# Tuning a minibinder against a hemerythrin-like protein

The target is a hemerythrin-like domain-containing protein from unclassified Betaproteobacteria.

Target sequence: MAEFFWTDDLCTGSPLIDEDHRRLIAYVNALFEAMETAGPSDAMREAMSDLVQYTREHFGREEAEMERVRYVASLAHKSEHTNLMRQIVALKEMLESGGKINVPAVEAFLSEWLREHIVRSDSKLAAALERGARAV

Starting minibinder: DEEEEEEEEEEIIKKEFEKVKKEIEELMEEAKEDGYPSLARQNYSFLRFIEAASEEGNDKQALRLLKVFLESMKESFEEAKKQ

In silico complex, binder last:
Amino acid sequence: MAEFFWTDDLCTGSPLIDEDHRRLIAYVNALFEAMETAGPSDAMREAMSDLVQYTREHFGREEAEMERVRYVASLAHKSEHTNLMRQIVALKEMLESGGKINVPAVEAFLSEWLREHIVRSDSKLAAALERGARAV
Amino acid sequence: DEEEEEEEEEEIIKKEFEKVKKEIEELMEEAKEDGYPSLARQNYSFLRFIEAASEEGNDKQALRLLKVFLESMKESFEEAKKQ
Repeated sequence: MAEFFWTDDLCTGSPLIDEDHRRLIAYVNALFEAMETAGPSDAMREAMSDLVQYTREHFGREEAEMERVRYVASLAHKSEHTNLMRQIVALKEMLESGGKINVPAVEAFLSEWLREHIVRSDSKLAAALERGARAV
Repeated sequence: DEEEEEEEEEEIIKKEFEKVKKEIEELMEEAKEDGYPSLARQNYSFLRFIEAASEEGNDKQALRLLKVFLESMKESFEEAKKQ
């Protein structure tokens, strides 16, 4: 059974961002379990909807923080959020279509989808939030 | 004759898939050169997922997803370039 583990390189140092990321991982793992044990089912659809909704909330919180500190890379970071959001919504529509699901491919995609944004982009945001807190 | 129409439609879908895929690959290379490598990497993983769906015999669905993907990339890159 596939599982995405929290690792130290995912830690940004921002309590707000790190808590959201731990919850995102939990939602991703719930979807992995549902796809592997229940297949196309109400449980899988619910897990997928929960992941999409929590992702939207998480990105909204980051964008509010970016606005608060006038984050210099806010447009590029928001563009990543838009891109990632459209990808996860497209995945939801595919899973809900009733067609055959390539579970290993979905799992590989979601693992990369989550990891790349956290490691590369949210670490930079977290550093900027720390600088903004000290400057006030 | 349904078999002939289905084969013609399937070939049209495959041609359009490759055309859209090539455009996506060009945009991903541009994103790397313009300093948005995270955005390019995010899109590469999704492209591999769409290709896997096409291999499962879902060519029409895969083409629809690929077109949504292209539109998403263009919008994200246009937003990022406004800085």

All structures and binding outcomes here are computer predictions, not measurements.

## Binder helices 2 and 3

With M73L in place, the binder is predicted to bind the target better. Position 73, on helix 3, makes no lasting target contact as either methionine or leucine. Elsewhere, binder A52 picks up target N102, while binder L39 leaves target N83 and binder Q42 loses its hydrogen bonds to target E80 and N83. These contacts don't explain the gain, though leucine may alter how the binder's own helices pack. This design becomes the parent, on which further changes are made.

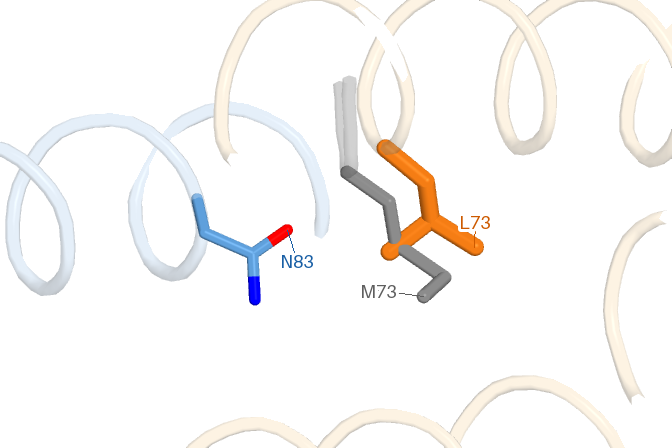
M73L near target N83, with the old side chain in gray, the new one in orange and the target residue in blue. In every panel, a dashed line is a polar contact in that particular model; only those that persist from model to model count as bonds in the text.

Next is a design carrying F49I, L73V and E75D, which underperforms the parent in predicted binding. On helix 2, I49 keeps target M94 and V106 but trades L91 for A105 and F109. On helix 3, V73 stays off the target and D75 preserves the salt bridge to target R86. Binder L39, S45 and A53 all lose packing. Isoleucine and valine are β-branched and less suited to helices, which may contribute, but no single change can be blamed. The parent stays.

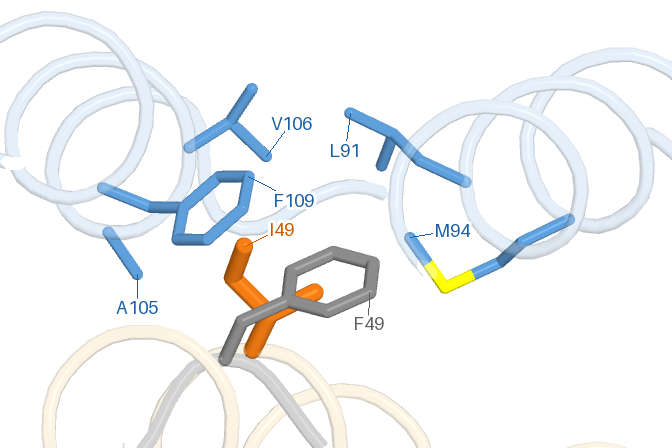
F49I among target L91, M94, A105, V106 and F109.

For A52V with E75V, the predicted outcome is a loss of affinity. V52, on helix 2, rests against target A105 instead of N102, and V75 cannot form the salt bridge that glutamate makes with target R86. Binder Q42 gains hydrogen bonds to target N83 and Q87, apparently without making up the difference. I suspect the missing charge pair, although the bulkier residue at 52 could matter too. Neither change is kept.

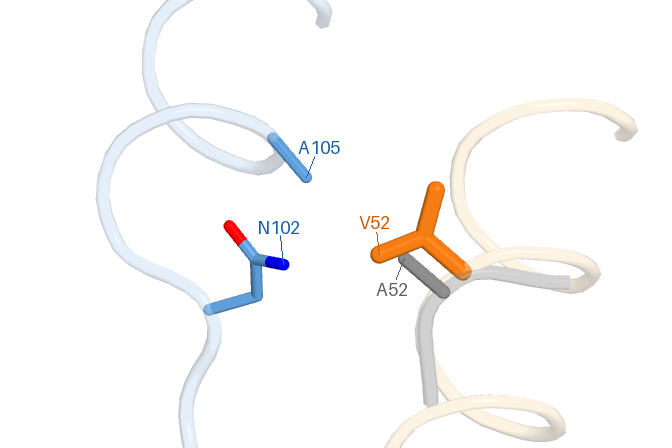
A52V with target N102 and A105.

If the parent is given Q42T, S45E and A52Y, it will likely bind the target far worse. All three sit on helix 2, where the original residues meet target E116, the F109/E112 pair and N102, respectively. The changed binder cannot be placed reliably, so there are no new contacts to read. A glutamate facing target E112 could be repelled, and tyrosine may not fit where alanine does, but both are inferences. The design is dropped.

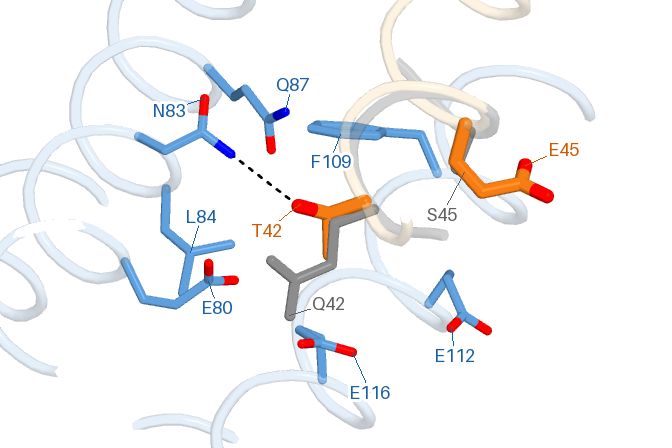
Q42T and S45E with target E80, N83, L84, Q87, F109, E112 and E116.

## The hydrophobic center and its charged borders

Engineering V68R into the parent is expected to give the target a tighter partner. Valine at this helix 3 position has no stable contact with the target, whereas arginine forms a salt bridge with target E93. Its length and positive charge probably let it use an acidic group that valine cannot reach. Binder L39 loses its packing on target E80, seemingly an affordable cost. V68R joins M73L in the parent.

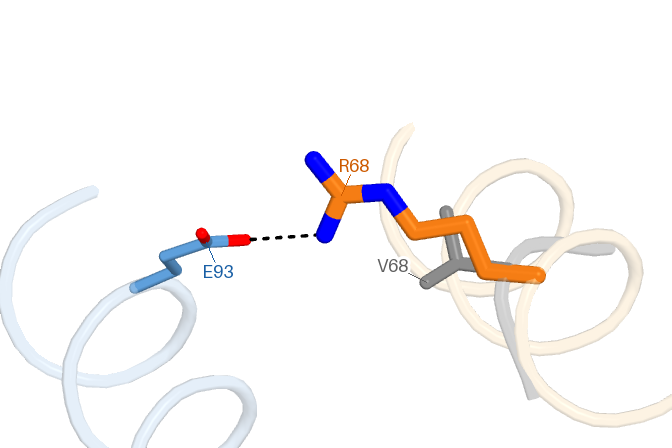
V68R and target E93.

With F46L in place, predicted binding is far weaker. F46 projects from helix 2 onto target Q87, A90 and F109, and with leucine there the complex has no dependable pose. Leucine is still hydrophobic, so greasiness alone seems insufficient: this site probably needs the size and flat face of the ring. Since this is a single change, it is good evidence that F46 is an anchor, and the parent keeps it.

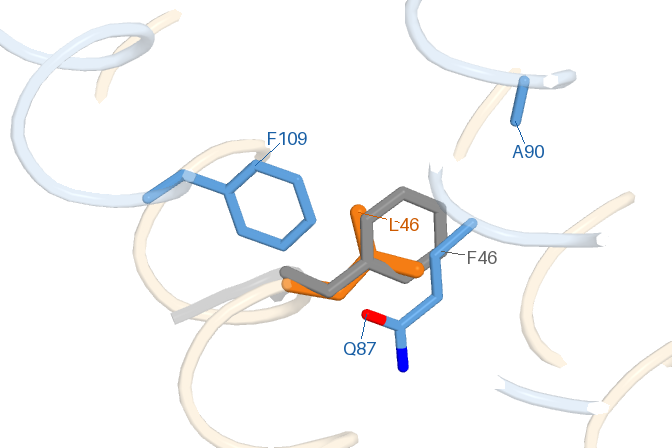
F46L with target Q87, A90 and F109.

The design carrying R41V falls short of the parent in modelled binding. R41, early in helix 2, lies against target E116 and R120 and forms a salt bridge with E116. Valine only grazes those two residues. It removes the close approach of two positive charges, but the lost salt bridge and packing appear to outweigh that relief. R41 stays.

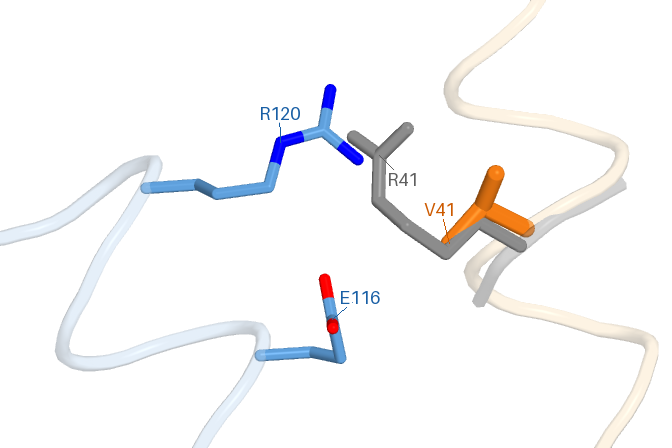
R41V with target E116 and R120.

## Around target M94 and the K100 loop

For N58F, the prediction is lower affinity. N58 sits in the loop between binder helices 2 and 3, touching target M94 and hydrogen bonding to the backbone of target K100. Phenylalanine holds neither contact, and binder A52, A53 and E56 lose packing nearby. The small amide probably pins this turn to the target in a way that a ring with no hydrogen bond donor cannot. The change is discarded.

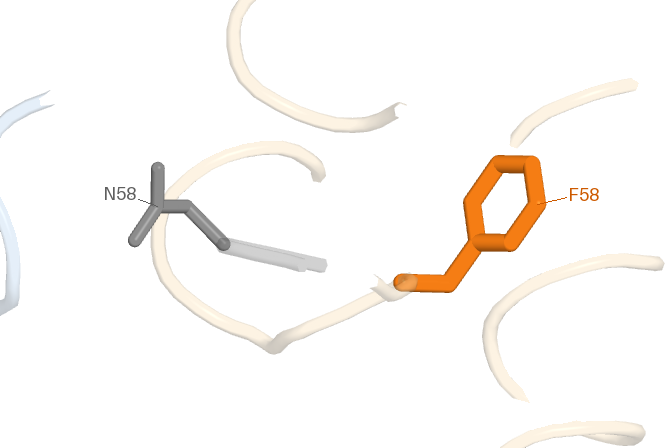
N58F, with the old binder laid onto the new pose and no target residue close enough to draw.

Give the parent E56R and it is expected to bind far worse. E56, at the end of helix 2, packs against the target loop, making a salt bridge with K100 and a hydrogen bond with N102. Arginine still touches target N102 but loses both polar interactions. Reversing the charge beside a lysine is the likely problem, so the parent keeps its glutamate.

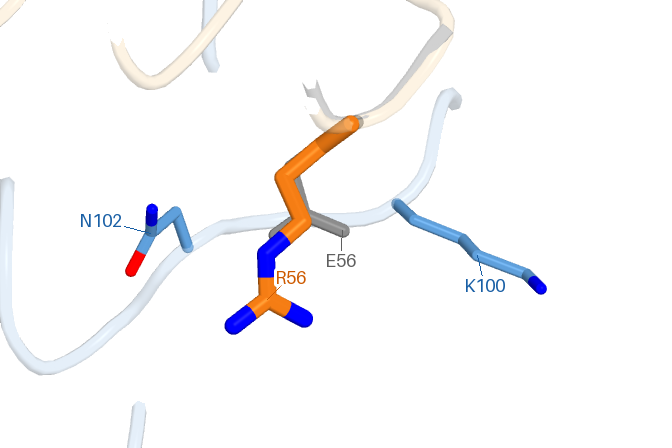
E56R with target K100 and N102.

Building in L65G makes the binder a far looser partner in the prediction. L65, on helix 3, covers target A90 and M94, while glycine scarcely reaches M94. Binder A52, A53 and E56 also lose packing, and a new salt bridge from binder R48 to target E112 does not rescue the design. Glycine probably both leaves a hydrophobic gap and makes the helix more flexible. L65 is retained.

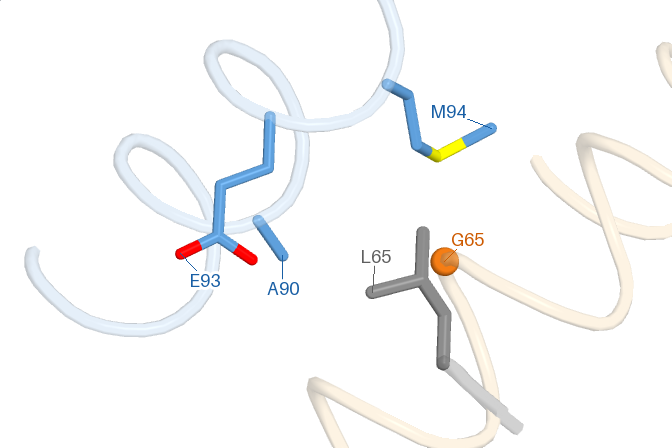
L65G with target A90, E93 and M94.

With Q61L in place, computed binding improves. Q61, near the start of helix 3, contacts target M94 and S97. Leucine keeps only M94, and binder L65 loses its own contact with that methionine. The gain therefore seems to come from something other than added contacts, perhaps a better match between a nonpolar side chain and methionine. Q61L is carried forward.

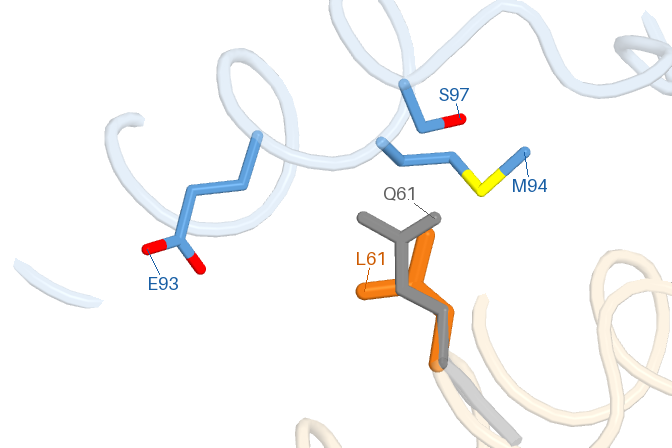
Q61L with target E93, M94 and S97.

A design carrying E29K, R41V and L61I roughly matches the parent in predicted binding. Position 29, on helix 1, is out of contact before and after, and I61 meets target M94 as leucine does. V41 only brushes target E112 and E116, and binder Q42 loses its packing on the latter.

Why is R41V tolerated here when it hurts on its own? In this parent, R41 touches target E116 without a salt bridge, so there may be less to lose. The other changes could also compensate. None of the three is adopted.

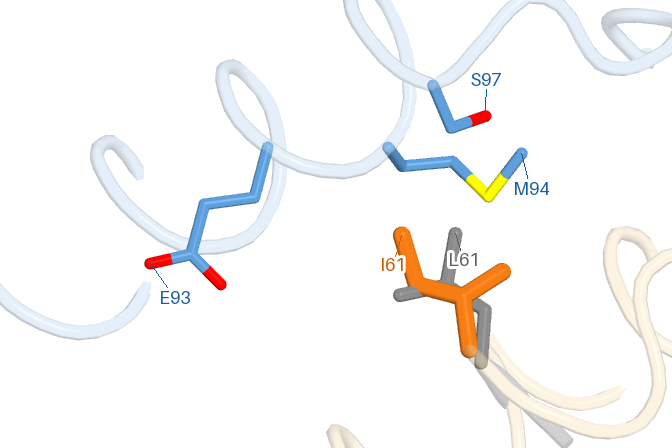
L61I with target E93, M94 and S97.

## The acidic surface facing helix 2

For L39M, R41Y and Q42E together, the predicted result is reduced affinity. Position 39 has no persistent contact either way, and Y41 gives up the packing on target E116. Binder Q42 touches target L84 and E116 and hydrogen bonds to Q87. Glutamate keeps only the E116 packing and brings a negative charge close to target E80 and E116. Repulsion is a reasonable explanation, though this design does not isolate it. The parent is unchanged.

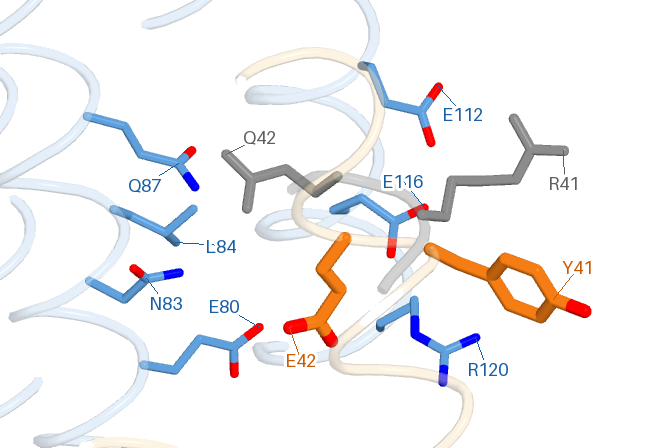
Q42E and R41Y with target E80, N83, L84, Q87, E112, E116 and R120.

If the parent receives S45P and A62S, it is predicted to bind better. On helix 2, S45 contacts target F109 and E112, while proline here keeps just E112. On helix 3, position 62 goes from no contact to a glancing one with target M94. Binder Q42 gains a backbone hydrogen bond with target Q87 and binder R48 a salt bridge with target E112, although binder A52 leaves target N102.

Proline usually disrupts helices, so this is a surprise. It may adjust helix 2 in a way that suits its neighbors, but the credit cannot be separated from A62S. Both changes enter the parent.

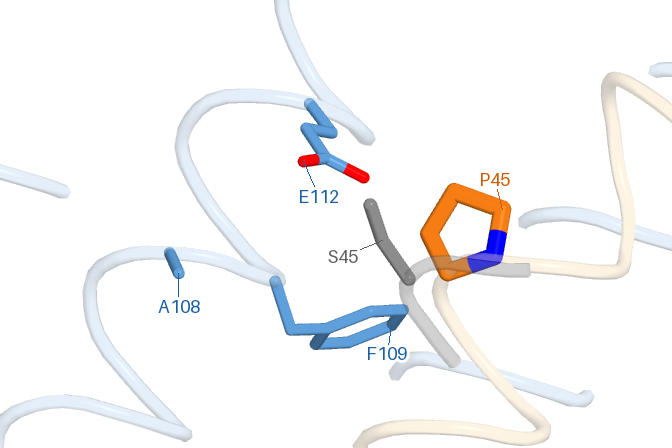
S45P with target A108, F109 and E112.

## Around target R86 and Q87

With S38N and S72D engineered in, the target is expected to find the binder about as tight a partner as before. S38, at the start of helix 2, loses a faint contact with target R120 on becoming asparagine. On helix 3, D72 keeps serine's packing against target R86 and adds a salt bridge. That may bring little because exposed charges already interact well with water, or S38N may offset it. The parent stays as it is.

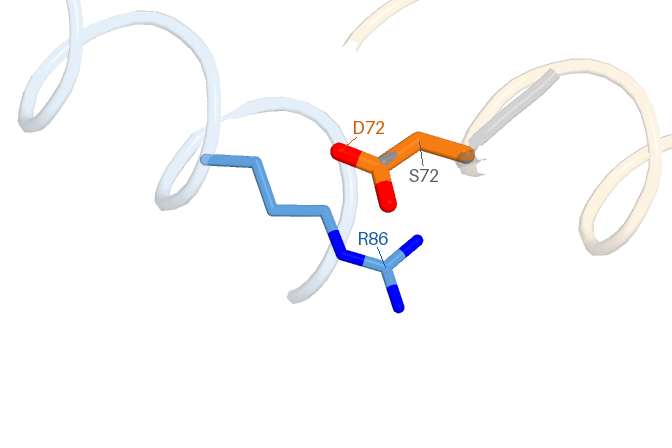
S72D and target R86.

With S38N, F69H and S72D in place, the binder is predicted to bind better than the parent. F69, on helix 3, has no settled target contact, but histidine packs against target Q87. Binder D72 makes a backbone hydrogen bond with target R86 on top of its packing and salt bridge. Binder N38 now meets target E80, binder L39 meets target E80 and N83, and binder Y36 reaches target A76.

Only F69H separates this design from the previous one, so it earns the credit, at least alongside the other two changes. Its smaller, polar ring may suit the target's glutamine and let this end of the interface close up. All three changes are kept.

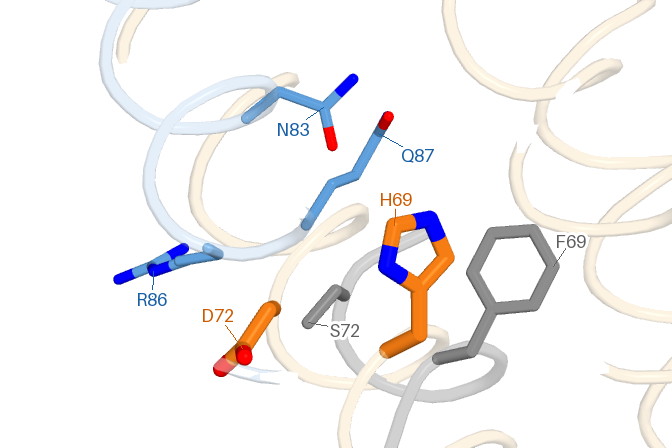
S72D and F69H with target N83, R86 and Q87.

## The whole interface

That design is the best overall, with far better predicted binding than the start. It carries S38N, S45P, Q61L, A62S, V68R, F69H, S72D and M73L.

Final sequence: DEEEEEEEEEEIIKKEFEKVKKEIEELMEEAKEDGYPNLARQNYPFLRFIEAASEEGNDKLSLRLLKRHLEDLKESFEEAKKQ

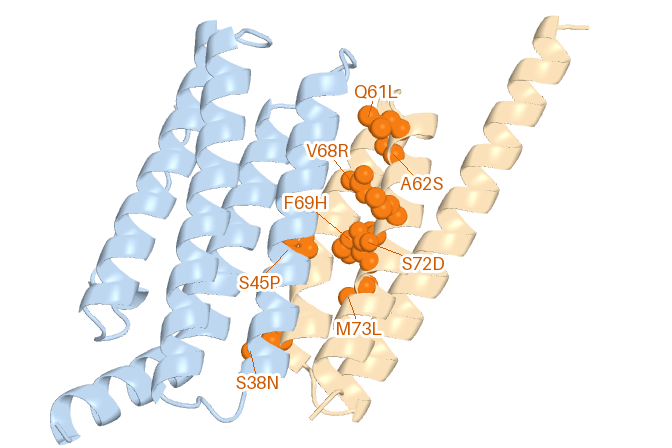
The final complex, with the target in pale blue, the binder in pale orange and side chains that differ from the start as orange spheres.

The predictions favor a well-filled hydrophobic center. That means an aromatic ring at binder 46 against target Q87, A90 and F109, leucine at binder 65 over target A90, and an aliphatic side chain at binder 61 on target M94. Binder F49 spans target L91, M94, A105, V106 and F109 and looks worth keeping, though it is never changed alone.

Around that center, they favor complementary polar groups: binder E56 and N58 at the target's K100/N102 loop, binder R68 opposite target E93, and, depending on the background, binder R41 opposite target E116. Binder H69 suits target Q87 in the company of N38 and D72. Support for a neutral amide at binder 42 and acids at 72 and 75, facing target R86, is weaker because it comes from combined changes. The same goes for binder P45 and S62, while binder L73 seems to help indirectly.

Above all, the predictions argue against shrinking binder F46 or L65 and against reversing the charge at 56. They also disfavor a bulky ring at binder 58 and, less certainly, new acids at 42 or 45, where the binder faces the target's glutamates.